# Substitutions in a nanobody directed at a Lachnospiraceae immunity protein

The target was an immunity protein 45 domain-containing protein from Lachnospiraceae. The site examined spanned a set of β-strands and the neighboring loops and helices, and it presented a mixture of hydrophobic, small polar and charged side chains.

Target sequence: MKYDELDFFEFFESEPFYLFEKEVGICSYSYEKDDFKIYASLSCYEDCIGIVISYKESTVYSGEIRNIKEIKKFDTDILKVVTDKNWIFLKKWPNIGIDFDERLE

The binder was a 116-residue nanobody (VHH) with three complementarity-determining loops, CDR1 to CDR3.

Starting nanobody sequence: EVQLVESGGGLVQPGRSLTLSCAASGFDSTLAARGWYRQAPGKQRELVAAIYEEHKFYADSVKGRFTISRDNAKNSIYLQMNSLRPEDTALYYCAAHKYFGTGPYWGQGTQVTVSS

Computed backbone of the complex, before any changes:
Amino acid sequence: MKYDELDFFEFFESEPFYLFEKEVGICSYSYEKDDFKIYASLSCYEDCIGIVISYKESTVYSGEIRNIKEIKKFDTDILKVVTDKNWIFLKKWPNIGIDFDERLE
Amino acid sequence: EVQLVESGGGLVQPGRSLTLSCAASGFDSTLAARGWYRQAPGKQRELVAAIYEEHKFYADSVKGRFTISRDNAKNSIYLQMNSLRPEDTALYYCAAHKYFGTGPYWGQGTQVTVSS
Repeated sequence: MKYDELDFFEFFESEPFYLFEKEVGICSYSYEKDDFKIYASLSCYEDCIGIVISYKESTVYSGEIRNIKEIKKFDTDILKVVTDKNWIFLKKWPNIGIDFDERLE
Repeated sequence: EVQLVESGGGLVQPGRSLTLSCAASGFDSTLAARGWYRQAPGKQRELVAAIYEEHKFYADSVKGRFTISRDNAKNSIYLQMNSLRPEDTALYYCAAHKYFGTGPYWGQGTQVTVSS
């Protein structure tokens, strides 16, 4: 999958941290606001991203998005995940959330 | 509250096989990154294999001989070790990283000794 670390840095407002050694290629980003946290974990060898959203340490969303072609900035507060079938929007504004949109060909 | 318990270690002859198991409790996410490390006497601990979703990583020294796998129903990972060599002798640890950025969590280790 194709993505720009700058787009992730702008969205998450943080540097990535690596799970295990860097050569494993698994890293995570996190963003926190008003007791909500967004975690994104990705592998550079897989076309997938794991997303967890929590509120006050309770998980309110957890899922994996697979078959990703590209992740790119859609807006300062929105990342667009492009898959084979659909678009997924990870959002910080107006509310923290994740939206799934069916893409027409 | 996270607990990782390894099993399956032992003494085997070169060229034989062993399967290590690591059962986990205290977290309920299948999105965790799990792995195996080993440490031989007088050496630094090294990553042997890792698994995250469908992705598997292997150290060069074990590629083609070792296979990592996961059973989500048992919240366990396994390391199938084939064609064992004396240089594989080490204390083997399982590790986990939760997606929340907490970790690594470690098990107590299981000894593998490969000797003729």

All structures and binding effects described here were predicted by computation, and none was measured. Residues were numbered sequentially along each chain, without an antibody numbering scheme. Each mutant was built from and compared with the working design, meaning the best design up to that point. The starting nanobody, which could not be placed reliably on the target, was the first working design.

## The CDR1 and CDR3 loops

G35W, in CDR1, left predicted affinity about the same. The nanobody lacked a reliable placement with either glycine or the much larger tryptophan, so there were no contacts to interpret. The substitution was not kept.

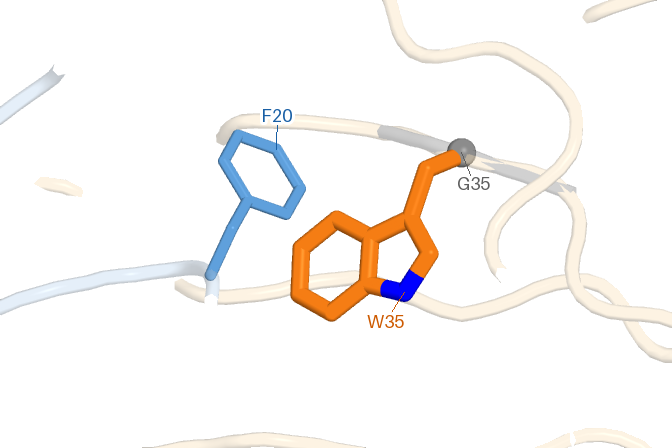
G35W is shown beside target Phe20, with the old binder laid onto the new pose, the old side chain in gray, the new one in orange and the target in blue. Throughout, dashed lines are the polar contacts of just the one model drawn; the description keeps to bonds found in a majority of the models.

Applied to the working design, R34M/Y99L was predicted to be binding-neutral. The pair removed a positive charge from CDR1 and an aromatic ring from CDR3, but the binding mode remained undefined. The starting sequence stayed in place.

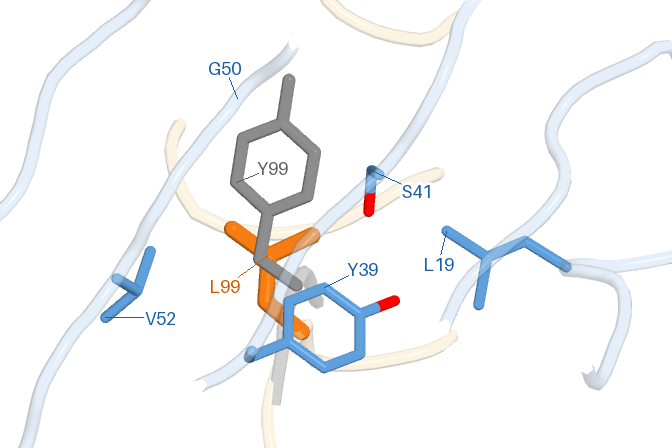
Y99L is shown with target Leu19, Tyr39, Ser41, Gly50 and Val52.

Our calculations indicated that H97Y, in CDR3, favored complex formation. The nanobody now adopted a credible pose, in which Tyr97 lay against target Phe17, Leu19 and Phe20 and hydrogen-bonded to the Phe20 backbone. Tyrosine probably suited this hydrophobic loop because it offers a larger nonpolar face than histidine while still being able to pair with an exposed backbone group. The H97Y mutant became the working design.

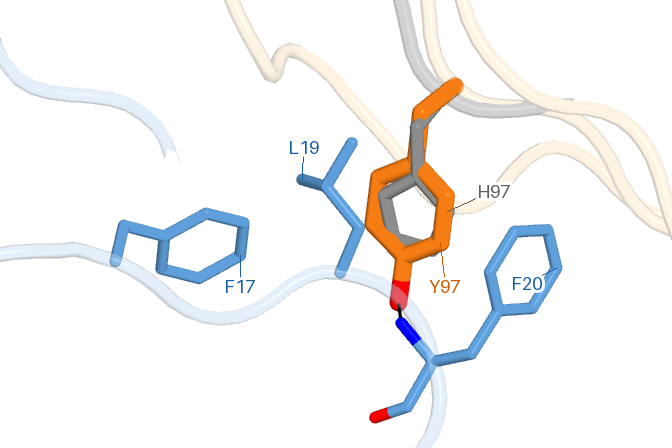
H97Y is shown with target Phe17, Leu19 and Phe20.

For Y97M/G101Y, the prediction was weaker binding than that of the working design. Methionine removed the ring and hydroxyl of Tyr97, while a bulky side chain replaced Gly101, which had only grazed target Phe17, Leu19 and Ser28. The mutant could no longer be positioned with confidence. Either lost contacts or crowding in CDR3 could have been responsible, and both substitutions were dropped.

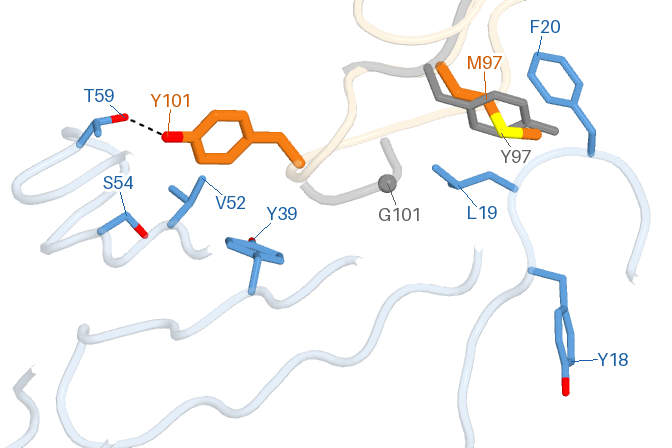
Y97M/G101Y is shown with target residues including Leu19, Phe20, Tyr39 and Val52.

F100V had little effect on the computed affinity of this binder. Phe100 of CDR3 had rested on target strand residues Tyr39 and Val52, whereas Val100 met target Leu19, Ser28 and Ser41 and formed a backbone hydrogen bond to Ser28. Elsewhere, binder Leu31 reached target Ser62 and Gly63, and binder Tyr52 gained a hydrogen bond to target Ser41, but binder Glu53 lost its salt bridge to target Arg66. These changes may have canceled out, and Phe100 was retained.

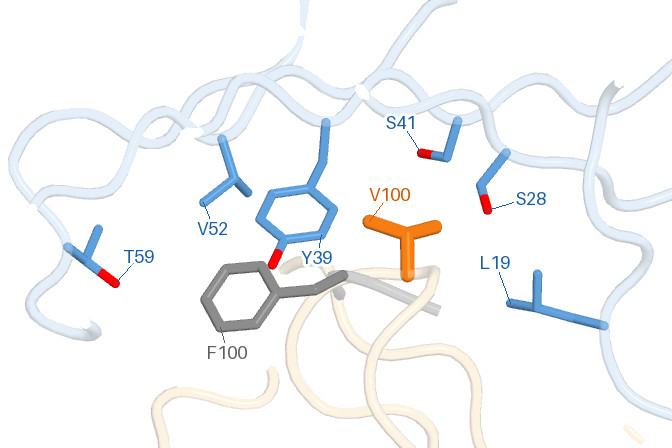
F100V is shown with target residues including Leu19, Ser28, Tyr39, Ser41 and Val52.

## The binder surface facing target Leu19 to Ile26

Introducing F57I into CDR2 of the working design favored predicted binding. Phe57 had leaned on target Glu23 and Val24, while the smaller Ile57 only brushed target Val24 and Ile26, and the pose shifted. Binder Tyr52 gained contact with target Leu19 and a hydrogen bond to target Ser41, and binder Tyr37 replaced binder Leu47 against target Glu21. The salt bridge from binder Glu53 to target Arg66 was lost, as was contact between binder His55 and target Tyr45.

Because isoleucine itself touched so little, the benefit probably came from the way the rest of the nanobody settled. F57I was carried forward alongside H97Y.

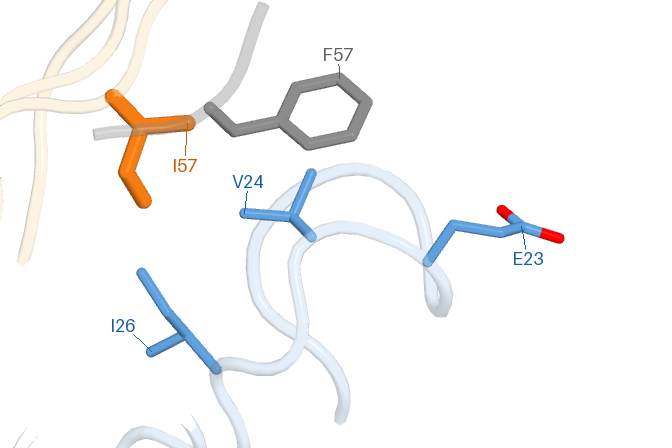
F57I is shown with target Glu23, Val24 and Ile26.

The calculations indicated that A33L, in CDR1, strongly disfavored complex formation. The methyl group of Ala33 had sat directly against target Phe20, and with leucine no dependable pose was found. The likely explanation was that this closely fitted spot had no room for a larger side chain, even a hydrophobic one. Ala33 was kept.

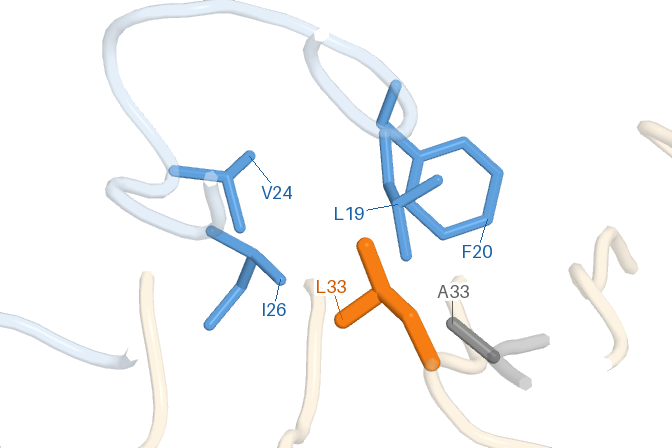
A33L is shown with target Leu19, Phe20, Val24 and Ile26.

## CDR2, its neighboring loops and the target strands

With H55Y/F100T, modelled binding weakened relative to the working design. In CDR2, His55 had contacted target Glu46 and Cys48. In a shifted pose, Tyr55 lay against target Val24, Ile26, Tyr45 and Glu46, with hydrogen bonds to the Val24 backbone and from its own backbone to Glu46. In CDR3, Phe100 had by this stage covered target Lys37, Ile38, Tyr39, Val52 and Ser54, of which Thr100 kept only Tyr39.

Binder Tyr52 also lost a hydrogen bond to target Ser41, and binder Glu53 and Tyr99 lost their packing against target Glu64 and Tyr39, respectively. The losses along the strands apparently outweighed the new Tyr55 contacts, although the effects of the two substitutions could not be separated. Neither was adopted.

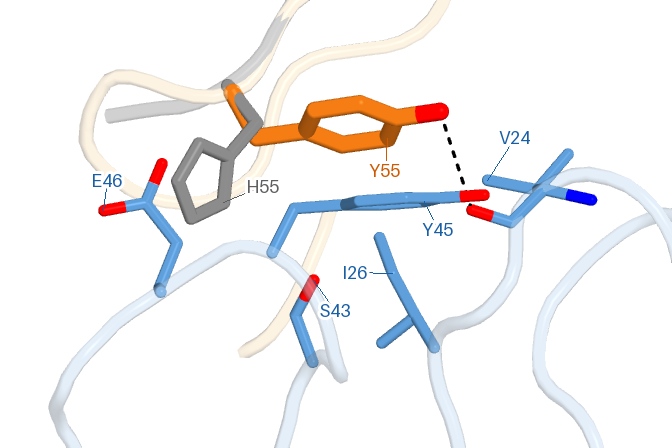
H55Y is shown with target Val24, Ile26, Ser43, Tyr45 and Glu46, with the old binder laid onto the new pose.

G35I/Y52E sharply lowered predicted affinity. Tyr52 of CDR2 had contacted target Leu19, Ile26 and Ser41, hydrogen-bonding to both the side chain and backbone of that serine, and Gly35 of CDR1 had lightly touched target Phe20. The mutant had no trustworthy placement. Glutamate may have put a charge into largely nonpolar surroundings, and isoleucine may have crowded target Phe20. The pair was rejected.

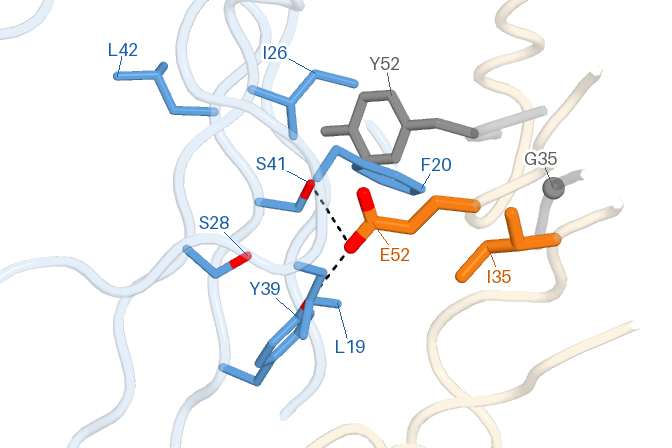
G35I/Y52E is shown with target residues including Leu19, Phe20, Ile26 and Ser41.

Applied to the working design, E53D disfavored computed binding. Glu53 of CDR2 had packed against target Glu64 despite their like charges. The shorter Asp53 remained near that negative charge but lost the packing, which suggested that it kept the repulsion without the compensating contact. The working design was unchanged.

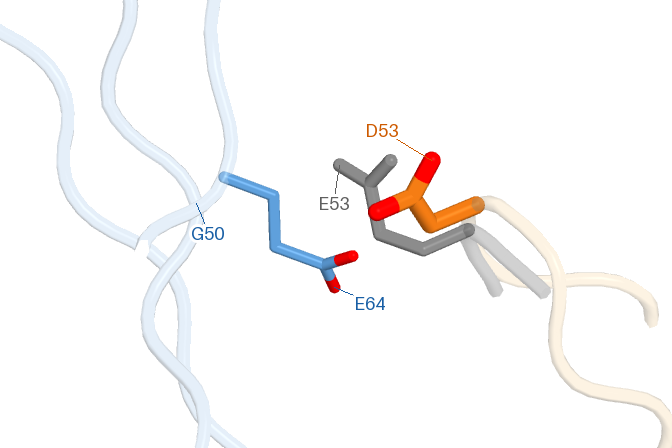
E53D is shown with target Gly50 and Glu64.

According to our calculations, Y52R/Y97F strongly disfavored association with the target. Arginine put a flexible, charged chain where Tyr52 had fitted among target Leu19, Ile26 and Ser41. Phenylalanine kept the ring at binder position 97 but lacked the hydroxyl that had presumably bonded to the target Phe20 backbone. No reliable pose remained, and the loss could not be assigned to either substitution alone. Both tyrosines were retained.

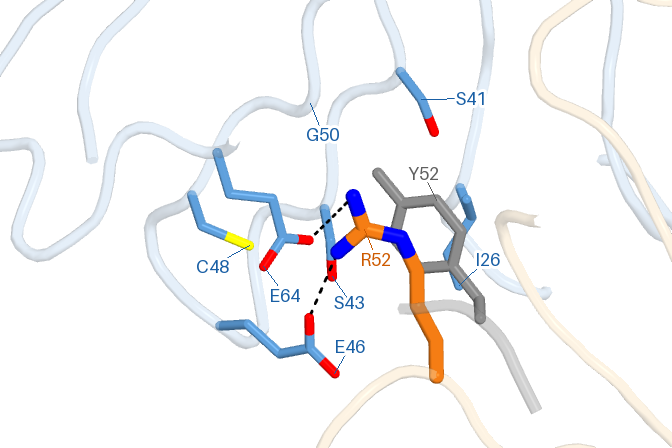
Y52R is shown with target residues including Ile26, Ser41, Glu46 and Glu64.

For Y97S, the prediction was much weaker binding. Serine kept a hydroxyl but lacked the ring that had covered target Phe17, Leu19 and Phe20, and it was probably too short to reach the Phe20 backbone. The binding mode again became uncertain. Together with the original histidine, this single substitution suggested that hydrogen-bonding capacity was insufficient here without the reach and nonpolar surface of tyrosine. Tyr97 stayed.

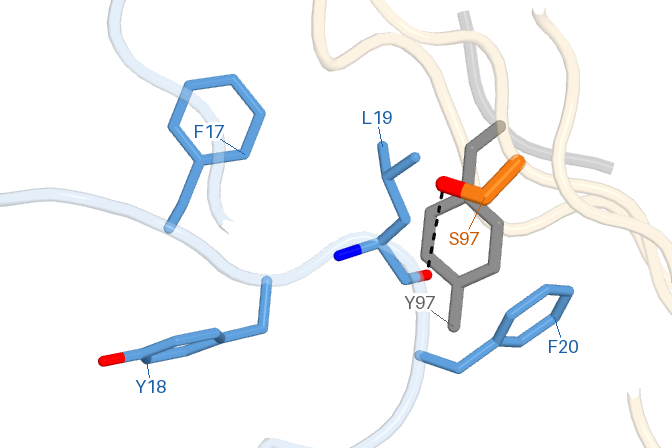
Y97S is shown with target Phe17, Tyr18, Leu19 and Phe20.

## The region around target Tyr39, Glu46 and Glu64

E53R kept predicted affinity essentially unchanged. Arg53 replaced the like-charge pairing at target Glu64 with salt bridges to target Glu46 and Glu64. The pose shifted, bringing binder His55 and Ile57 against target Tyr45 but also placing binder Glu54 near the like charge of target Glu46. Binder Tyr37 left target Glu21, and binder Tyr52 lost its contact with target Leu19 and its hydrogen bond to the target Ser41 backbone. These costs seemed to offset the better charge match, and the substitution was not carried forward.

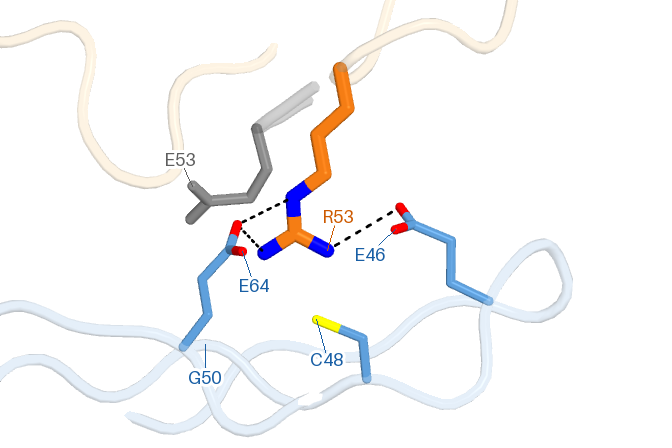
E53R is shown with target Glu46, Cys48, Gly50 and Glu64.

In the working design, I57Y/Y99L was predicted to disfavor binding. Tyr57 made firmer contact with target Val24 than isoleucine had. In CDR3, however, Tyr99 had lain against target Tyr39 and Val52, whereas Leu99 only skimmed target Ser28, Tyr39 and Ser41, and binder Phe100 lost contact with target Ile38.

Binder Leu47 also replaced binder Tyr37 at target Glu21, and binder Tyr52 left target Leu19, reversing part of the rearrangement seen with F57I. Restoring a ring at position 57 and removing one at position 99 were both plausible causes. The pair was discarded.

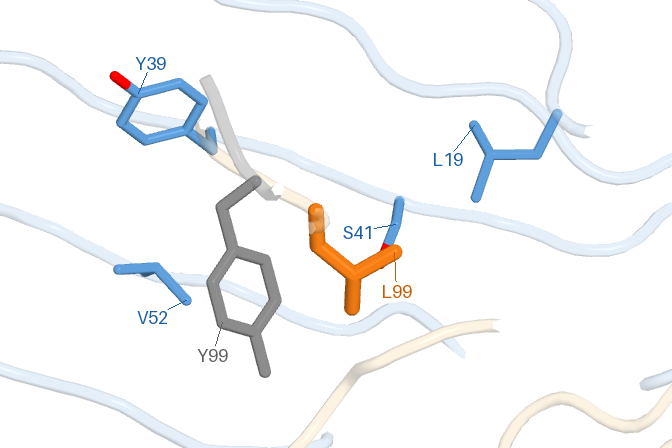
Y99L is shown with target Leu19, Tyr39, Ser41 and Val52.

Our calculations indicated that H55N was roughly neutral toward complex formation. Asn55 preserved the contact of histidine with target Glu46 and gave up the one with target Cys48, which therefore appeared to contribute little. His55 remained in the working design.

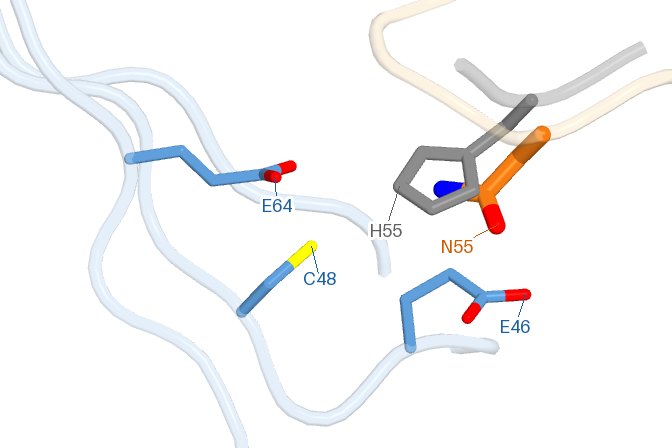
H55N is shown with target Glu46, Cys48 and Glu64.

With Y52T, predicted binding fell below that of the working design. Thr52 made only slight contact with target Ile26, without the packing on target Leu19 or the hydrogen bonds to target Ser41 that tyrosine had provided. Binder Glu53 also parted from target Glu64, and binder His55 from target Cys48. As at position 97, a short hydroxyl-bearing residue seemed unable to fill the space occupied by tyrosine. Tyr52 was kept.

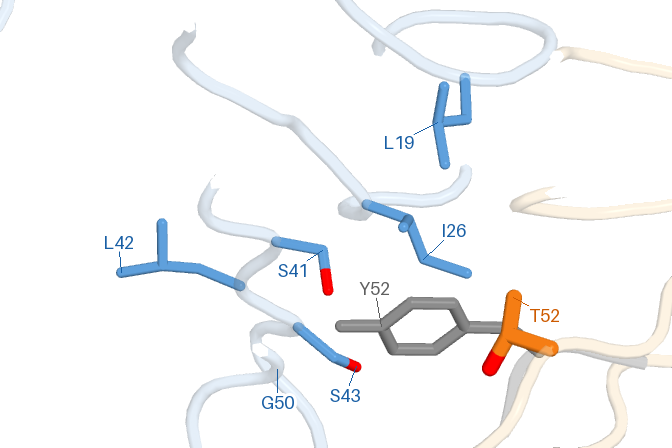
Y52T is shown with target residues including Leu19, Ile26 and Ser41.

E53F/E54S greatly raised predicted affinity. Where Glu53 had pressed against the like-charged target Glu64, Phe53 spread across target Tyr39, Gly50, Ile51, Val52 and Glu64. The absence of a side chain at Gly50 plausibly left room for a ring to lie on the strands. Binder Glu54 had been in marginal contact with target Arg66, whereas Ser54 hydrogen-bonded to target Glu64 and Arg66.

CDR1 also engaged target Thr59, through hydrogen bonds from Asp28 and Thr30 and packing by Leu31. In exchange, binder Tyr37 and Leu47 lost contact with target Phe20, and binder Tyr52 lost its bond to the target Ser41 backbone. Added packing, new hydrogen bonds and reduced repulsion may all have helped, but neither substitution was tested alone. Both were kept.

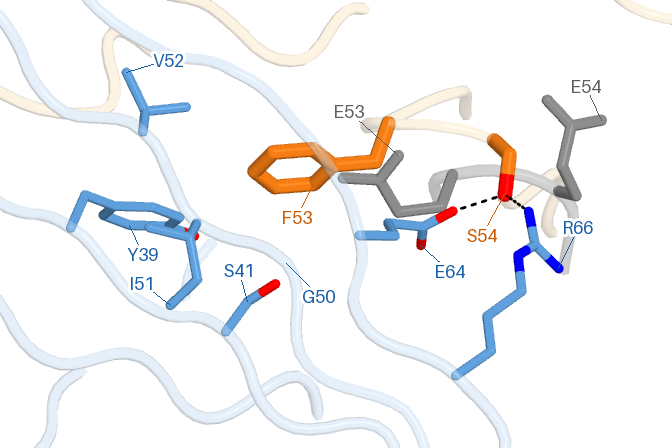
E53F/E54S is shown with target residues including Tyr39, Gly50, Val52, Glu64 and Arg66.

## The assembled interface

The best design overall was E53F/E54S/F57I/H97Y. It was predicted to bind far better than the starting nanobody, although confidence in its modelled interface was only moderate.

Final nanobody sequence: EVQLVESGGGLVQPGRSLTLSCAASGFDSTLAARGWYRQAPGKQRELVAAIYFSHKIYADSVKGRFTISRDNAKNSIYLQMNSLRPEDTALYYCAAYKYFGTGPYWGQGTQVTVSS

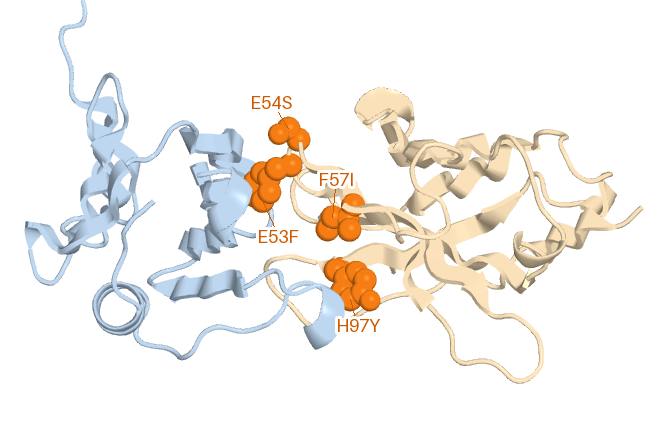
The whole final complex is shown with the target in pale blue, the binder in pale orange and the side chains of E53F/E54S/F57I/H97Y as orange spheres.

The predictions favored a binder that covered two hydrophobic areas of the target with aromatic side chains. At the loop bearing target Leu19 and Phe20, they favored tyrosine at binder positions 52 and 97, and every mutant that replaced either tyrosine fared worse. In the final model both rings contacted that loop, and binder Tyr97 and Tyr37 hydrogen-bonded to target Glu21. On the strands around target Tyr39 and Val52, the favored design presented Phe53, Tyr99 and Phe100. Support for each of these was less direct, because it came from paired substitutions and because valine had been tolerated at position 100 in an earlier pose.

Around these areas, the predictions favored smaller or polar binder residues: alanine at position 33 against target Phe20, isoleucine over an aromatic ring at position 57 and, together with Phe53, serine at position 54 facing target Glu64 and Arg66. Position 55 accepted histidine or asparagine beside target Glu46. The features to avoid were added bulk at position 33, short side chains at positions 52 and 97, and an acidic residue at position 53 near target Glu64. New salt bridges or hydrogen bonds brought no predicted gain in the mutants where they came with a shifted pose and reduced aromatic packing.